# Designing a nanobody against the sensor histidine kinase TodS

Target, TodS: MTQAIKILAVDDDELILNYIKSTLSPNYQVITTPSAHQAFEMIIRFRPDLLITDIVMDELDGLALSSLVRVARGSSDIPIIVLSAHDNDEIRAELAENEINLFLQKPCRASELLESVKALIEG

Starting nanobody, numbered sequentially along its chain: QVQLVESGGGLVQAGGSLKVSCAASGRTKGLLLMAWFRQAPGKEREFVSGIDFRGSTYYADSVKGRFTISRDNTKNTVSLQMDSLKPEDTAVYYCAASKALVPPKLTESDFKYWGQGTQVTVSS

This is the structural model for those sequences.
């Protein structure tokens, strides 16, 4: 039996979290949180195989979480998807610097989200 | 750690065709973008063609309509079919790969993994 792939989604918008969960839960174990601080603790305890995070109103909150994940022992290689309503040159530069794997602009189709997760998890 | 190995380079007459291939091995999970770059003597390495995990393809203007890129994700192999070759296509062709697709700029800095290159020589 294959182990369930574990996904952590972080976004301060509960509608986005519900959307991510409904889209991905048929195939994966999905846990959500509105809190970047809580998310880092959950990464240690839950040990997700993939992180989906927003860039909150302070555009660096999701990127700060990503940076901490990259330096933390045992989680530095976790694939990270950033899901954001904003796309500009400043954000793109910061995503590259923080070793983000994939950027998806909101709104994101369910099929695109599923395809992206499969590409990062299954190879 | 991802290893990229090119094959298929060689000598071909102008107007001819050649296919180069790149096989990825090692920890290949999450490769989202694979590409070909080339470097002619005395020039900087330049983007030639790329393909992402969705199958979207990208081409430098100088090769559009003559080169075709394809990817077999189950084998982690990317191929570049090069038709109507010109002497100016002479270069070392490098395979490159990335585990990131953050609105790609299609420059060297977007790619973490590189092959050793294969020589393509187009004689007049």
């Amino acid at each position: 039996m294959t182990q369930a792939i574990k996904i952590l989604a972080v976004d301060d918008d509960e509608l986005i979290l519900n959307y991510i969960k409904s889209t991905l839960s048929p195939n994966y174990q999905v846990i959500t949180t509105p809190s970047a601080h809580q998310a880092f603790e959950m990464i240690i305890r839950f040990r997700p195989d993939l992180l989906i995070t927003d860039i909150v109103m302070d555009e660096l909150d999701g990127l700060a979480l990503s940076s901490l994940v990259r330096v933390a022992r045992g989680s530095s290689d976790i694939p990270i998807i950033v899901l954001s309503a904003h796309d500009n040159d400043e954000i793109r530069a910061e995503l590259a610097e923080n070793e983000i794997n994939l950027f998806l602009q909101k709104p994101c189709r369910a099929s695109e989200l599923l395809e992206s997760v499969k590409a990062l998890i299954e190879g | 750690q991802v290893q990229l190995v090119e094959s298929g380079g060689g000598l071909v007459q102008a107007g001819g065709s050649l296919k180069v291939s790149c096989a990825a091995s090692g920890r290949t999970k999450g490769l989202l973008l694979m590409a070909w770059f080339r470097q002619a003597p005395g020039k900087e390495r330049e983007f030639v063609s790329g393909i992402d995990f969705r199958g979207s393809t990208y081409y430098a203007d100088s090769v559009k309509g003559r080169f075709t890129i394809s990817r077999d994700n189950t084998k982690n192999t990317v191929s570049l079919q090069m038709d109507s070759l010109k002497p100016e296509d002479t270069a070392v062709y490098y395979c490159a790969a990335s585990k990131a697709l953050v609105p790609p700029k299609l420059t060297e800095s977007d790619f973490k993994y590189w092959g050793q290159g294969t020589q393509v020589t187009v004689s007049s």

All structures here are computed rather than measured, as is every judgment that a change strengthens, weakens or preserves binding.

## Trial 1: L32Q + R54Y

The nanobody's Leu32, in CDR1, rests on target Leu102, Ala119 and Leu120, while Arg54, in CDR2, forms a salt bridge with target Glu112. Replacing both is predicted to destabilize the complex severely. No reliable binding mode emerges. A hydrophobic contact and a charge pair are removed together, so either could be responsible.

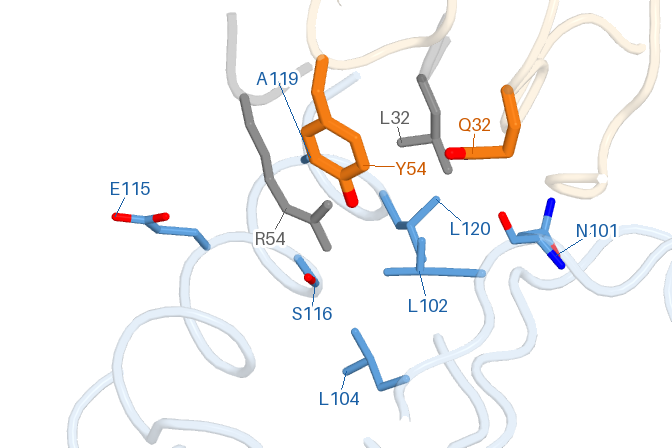
L32Q + R54Y near target Leu102, Glu115, Ala119 and Leu120, with old side chains gray, new ones orange and target residues blue. The close-ups each come from a single predicted structure, whose polar contacts are dashed; only those that persist from model to model count as bonds in the text.

## Trial 2: F53Y

Phe53, in CDR2, lies against the target's strand residue Leu102 and helical Glu115, Ser116 and Ala119. With tyrosine, predicted affinity is essentially unchanged. The ring keeps its neighbors and adds a hydrogen bond to target Ser116, and binder Leu101 gains a backbone hydrogen bond with target Phe103. These bring no clear benefit here, and the starting design stays.

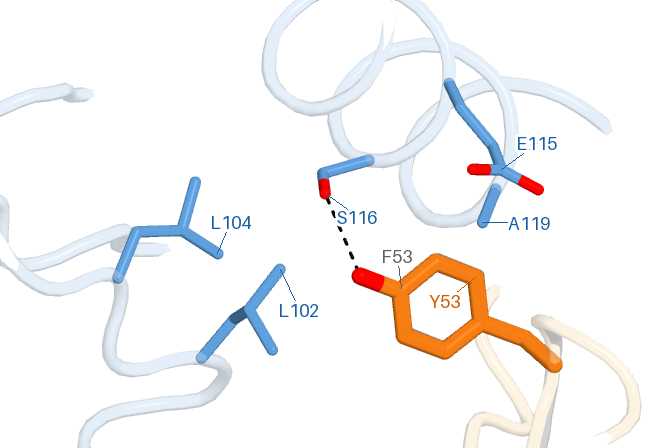
F53Y beside target Leu102, Glu115, Ser116 and Ala119.

## Trial 3: L32N

This time only binder Leu32 changes, at its contact with target Leu102, Ala119 and Leu120. The variant is expected to be a far weaker binder, and the model cannot place it with confidence. Asparagine is close to leucine in size but polar, and its amide is probably a poor partner for three aliphatic side chains.

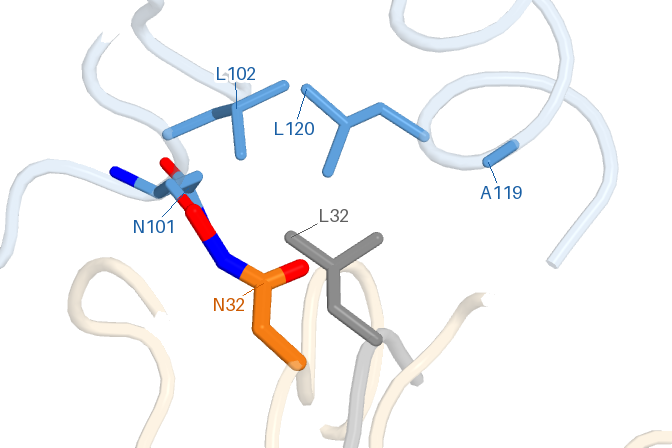
L32N with target Asn101, Leu102, Ala119 and Leu120.

## Trial 4: K29W + P103W

Lys29, in CDR1, touches target Ile121, and Pro103, in CDR3, sits against target Arg92 and Phe103. The double replacement underperforms badly in silico, leaving no dependable pose. The bulky indoles may not fit, or CDR3 may need proline's rigidity; the two effects cannot be separated.

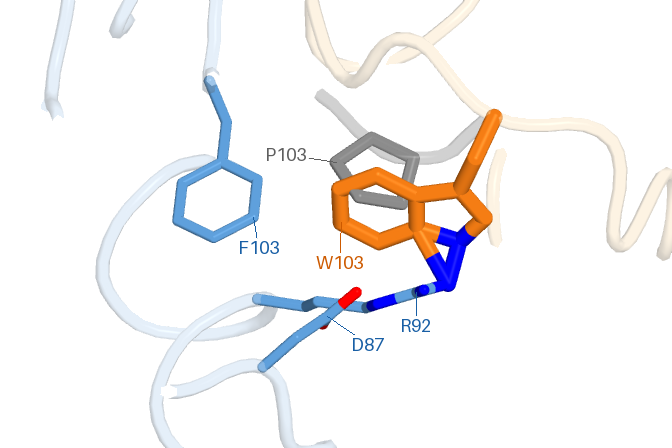
P103W beside target Asp87, Arg92 and Phe103.

## Trial 5: F53Y + A100R

The tyrosine returns where binder Phe53 meets target Leu102, Glu115, Ser116 and Ala119, now with a replacement of CDR3 Ala100, which touches target Asn101. Predicted affinity rises, and this becomes the best design so far.

Tyr53 again bonds to target Ser116, and binder Leu101 to the backbone of target Phe103. Arg100 lies along target Glu99 and hydrogen-bonds to the backbone of target Leu95 and Ile100. Since F53Y alone was neutral, the arginine probably drives the gain, perhaps with help from the tyrosine. Its long side chain can deliver several hydrogen-bond donors to carbonyls where a target helix gives way to a loop.

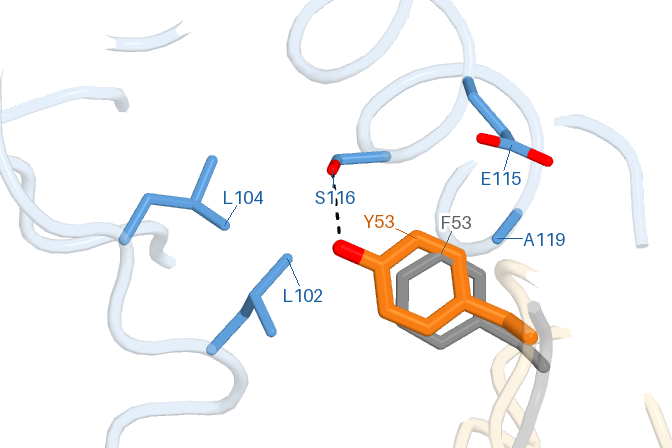
F53Y next to target Leu102, Glu115, Ser116 and Ala119.

## Trial 6: L101I

Leu101, in CDR3, pairs its backbone with target Asn101 and Phe103 and rests its side chain on target Leu102. The isoleucine variant underperforms the best design so far in silico. All those contacts survive, and binder Arg100 even adds one with target Asn101, so they do not explain the loss.

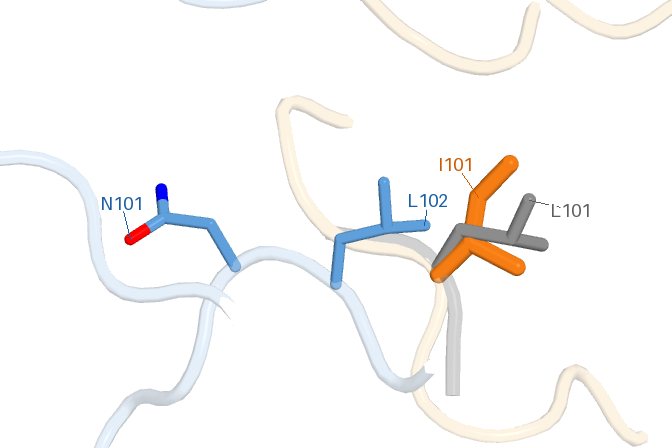
L101I with target Asn101 and Leu102.

## Trial 7: G30F + L32E

In CDR1, Gly30 only grazes target Ala119, Leu120 and Gly123, while Leu32 leans on target Leu102 and Leu120. Predicted affinity falls steeply, and no credible arrangement of the complex is found. A carboxylate against two leucines is probably costly, consistent with the earlier polar replacements at binder position 32. The phenylalanine's own effect is unknown.

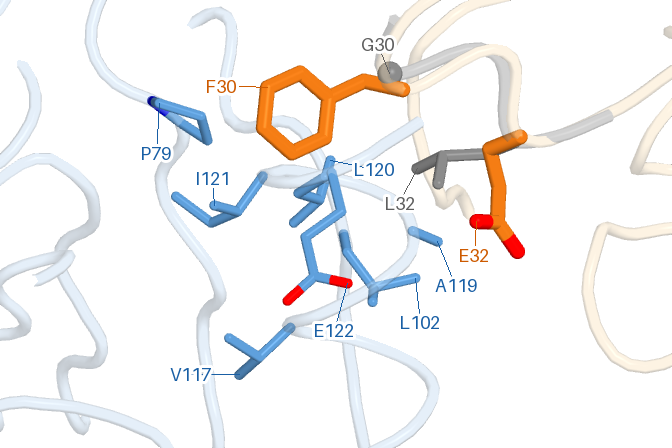
G30F + L32E laid onto the earlier design's pose, near target Leu102, Ala119, Leu120 and Ile121.

## Trial 8: L101Y

An aromatic ring replaces binder Leu101, which covers target Leu102 between backbone bonds to target Asn101 and Phe103. The result is expected to be a weaker binder.

Tyr101 keeps the contacts with Leu102 and Asn101 but loses the bond to Phe103. Binder Arg54 also loses its salt bridge with target Glu112, and binder Arg100 its bond to target Leu95, despite new contacts elsewhere. With isoleucine also worse, this site seems to favor leucine's particular shape.

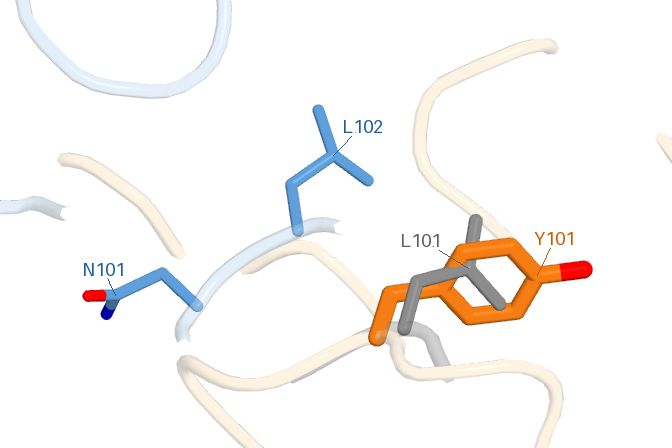
L101Y beside target Asn101 and Leu102.

## Trial 9: Y53F + R100K

Binder Tyr53 hydrogen-bonds to target Ser116, and binder Arg100 to the backbone of target Leu95 and Ile100. These two conservative replacements are predicted to destabilize the complex. Phe53 keeps the ring contacts without the hydrogen bond, while Lys100 trades the backbone bonds for a salt bridge with target Glu99. The new charge pair apparently does not cover the losses, though neither replacement can be singled out.

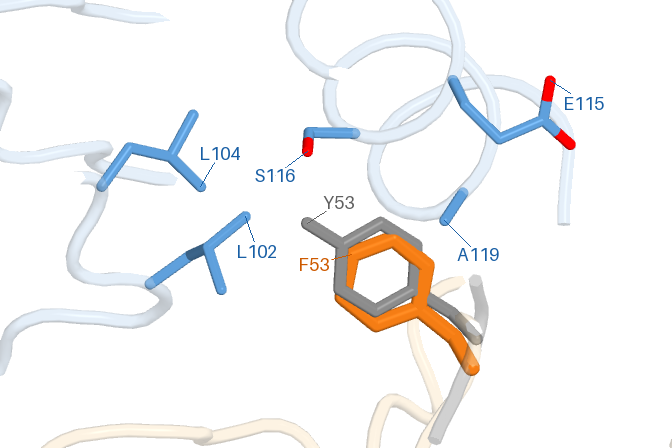
Y53F among target Leu102, Glu115, Ser116 and Ala119.

## Trial 10: V102D

Val102, in CDR3, nestles against target Leu95. With aspartate there, predicted affinity drops sharply. Asp102 finds no lasting partner, and its neighbors suffer too: binder Arg100 loses its bond to target Leu95, and binder Leu101 its bond to target Phe103. Even binder Lys29 leaves target Ile121. A charge on this hydrophobic patch probably unseats the loop.

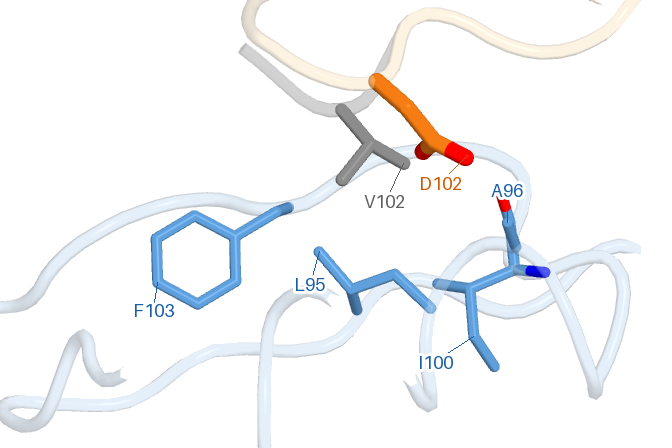
V102D with target Leu95, Ala96, Ile100 and Phe103.

## Trial 11: S56R

Ser56, in CDR2, has no consistent contact with the target. Arginine here is predicted to stabilize the complex, and the variant becomes the best design so far. Arg56 forms a salt bridge with target Glu112, while binder Arg54 turns its packing contact with target Glu115 into a salt bridge. The likely advantage is that each glutamate on this helix face now has a positive partner.

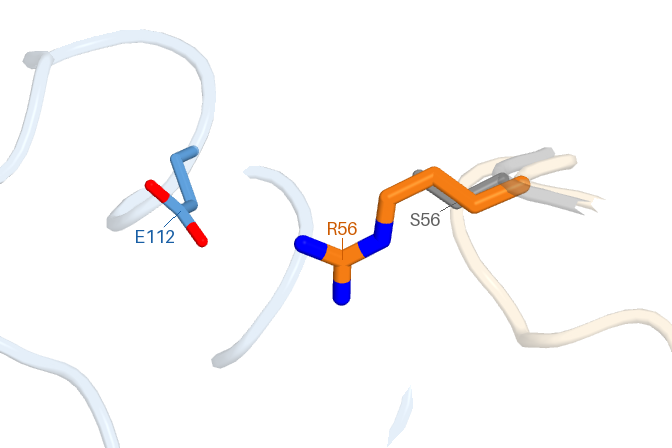
S56R and target Glu112.

## Trial 12: Y53F

Binder Tyr53 now lies on target Leu102, Ser116 and Ala119, hydrogen-bonding to the serine. Removing its hydroxyl alone gives a design that underperforms in silico. Phe53 touches the same three residues, which points to the lost hydrogen bond. The two rings were equivalent in trial 2, so the hydroxyl's value seems to depend on the rest of the interface.

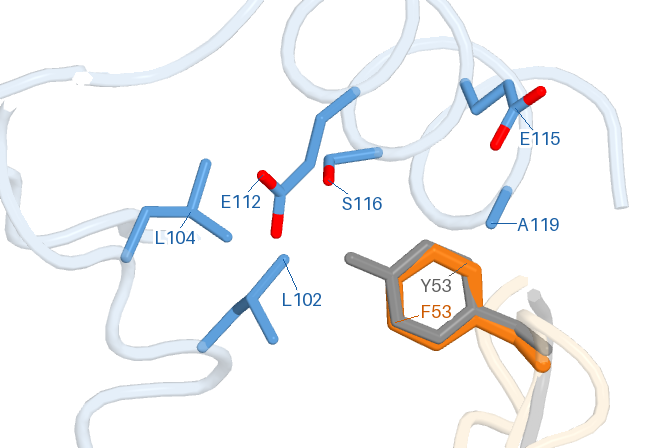
Y53F with target Leu102, Glu115, Ser116 and Ala119.

## Trial 13: K29R

Binder Lys29 lies along the target's C-terminal Ile121, Glu122 and Gly123. The arginine variant is expected to bind about equally well and is not carried forward. Arg29 touches only Ile121 but adds a hydrogen bond to its backbone, plausibly an even exchange.

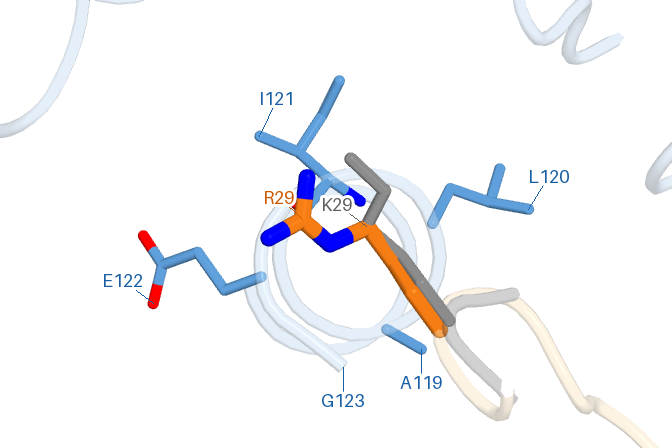
K29R near target Ile121, Glu122 and Gly123.

## Trial 14: L106I

Leu106, in CDR3, makes no sustained contact with the target. Its isoleucine variant outperforms in silico and becomes the best design so far. Ile106 does not engage the target either, but binder Pro103 gains contacts with target Asp87 and Leu95. The effect is presumably indirect, with the β-branched side chain adjusting how the loop sits.

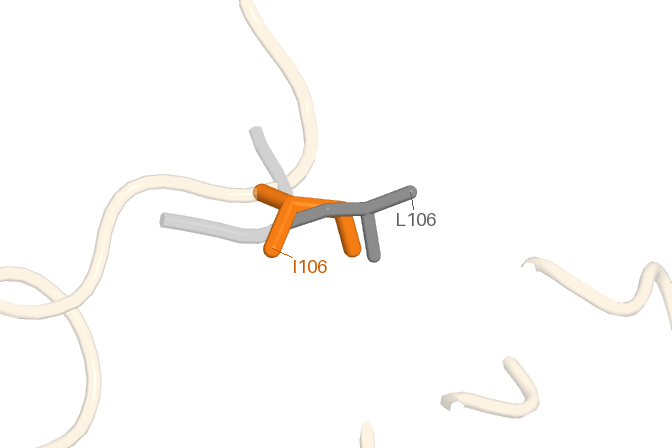
L106I, with no target residue near enough to be drawn.

## Trial 15: P104A

Pro104, in CDR3, rests against target Arg92. With alanine, predicted affinity falls. Ala104 has no steady hold on the target, and a regained salt bridge between binder Arg54 and target Glu112 does not compensate. Proline probably supplies both contact surface and a stiffer loop.

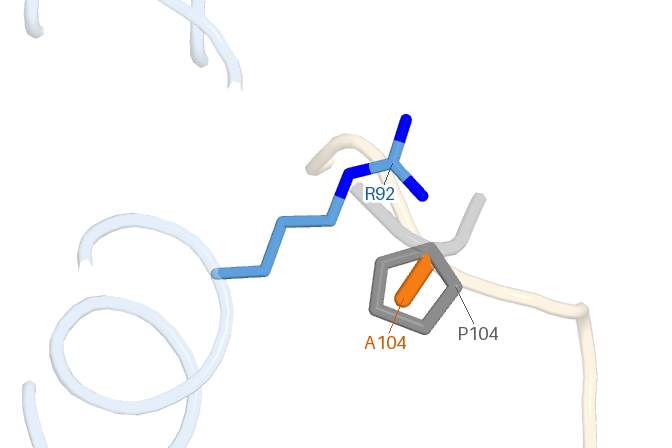
P104A beside target Arg92.

## Trial 16: R100T

Binder Arg100 now hydrogen-bonds to the backbone of target Leu95, Asn98 and Ile100. The threonine variant is expected to be a much weaker binder. Thr100 only touches target Asn101, as the original alanine did. Binder Val102 leaves target Ile100 and Leu102, binder Pro103 leaves target Asp87, and both form new interactions with target Arg92. Threonine is probably too short to reach the carbonyls that anchor the loop.

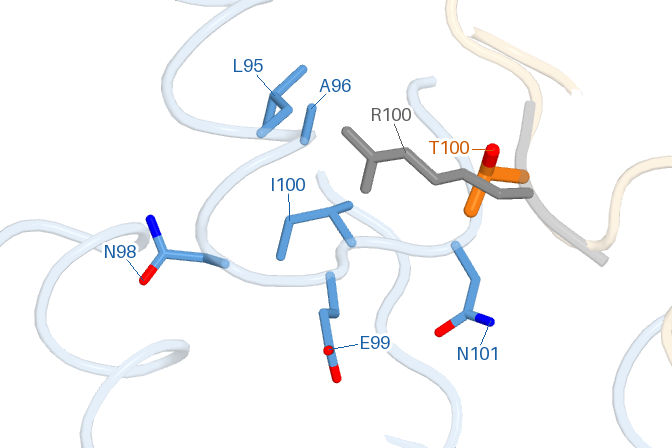
R100T among target Leu95, Asn98, Glu99, Ile100 and Asn101.

## The final design and what TodS wants

The best design overall comes from trial 14 and carries F53Y + S56R + A100R + L106I. It far outperforms the starting nanobody in silico, with a confidently modelled interface.

Final nanobody: QVQLVESGGGLVQAGGSLKVSCAASGRTKGLLLMAWFRQAPGKEREFVSGIDYRGRTYYADSVKGRFTISRDNTKNTVSLQMDSLKPEDTAVYYCAASKRLVPPKITESDFKYWGQGTQVTVSS

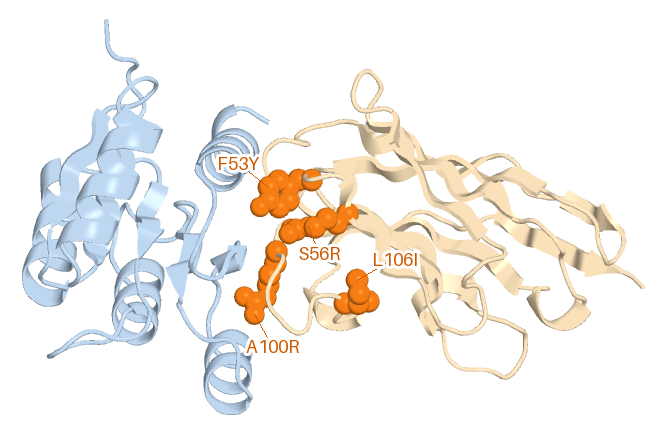
The whole final complex, with TodS pale blue, the nanobody pale orange and side chains that differ from the start as orange spheres.

The predictions favor a CDR3 that pairs with the target's strand, with Leu101 bonding to the backbone of target Asn101 and Phe103. On one side, binder position 100 wants arginine, which reaches the backbone of target Leu95, Asn98 and Ile100. On the other, Val102 covers the hydrophobic patch around target Leu95, and Pro103 and Pro104 meet target Arg92. Isoleucine is preferred to leucine at binder position 106, away from the target.

Along the target's C-terminal helix, the predictions favor hydrophobic Leu32 against target Leu102 and Leu120, Tyr53 bonded to target Ser116, and Arg54 and Arg56 opposite target Glu115 and Glu112. Binder position 29 accepts lysine or arginine.

They argue against polar or acidic side chains at binder position 32, aspartate at 102, short residues at 100, isoleucine or tyrosine at 101, and alanine at 104. Bulky aromatics at 29, 30 and 103, and tyrosine at 54, appear only in unfavorable pairs, so their individual effects remain uncertain.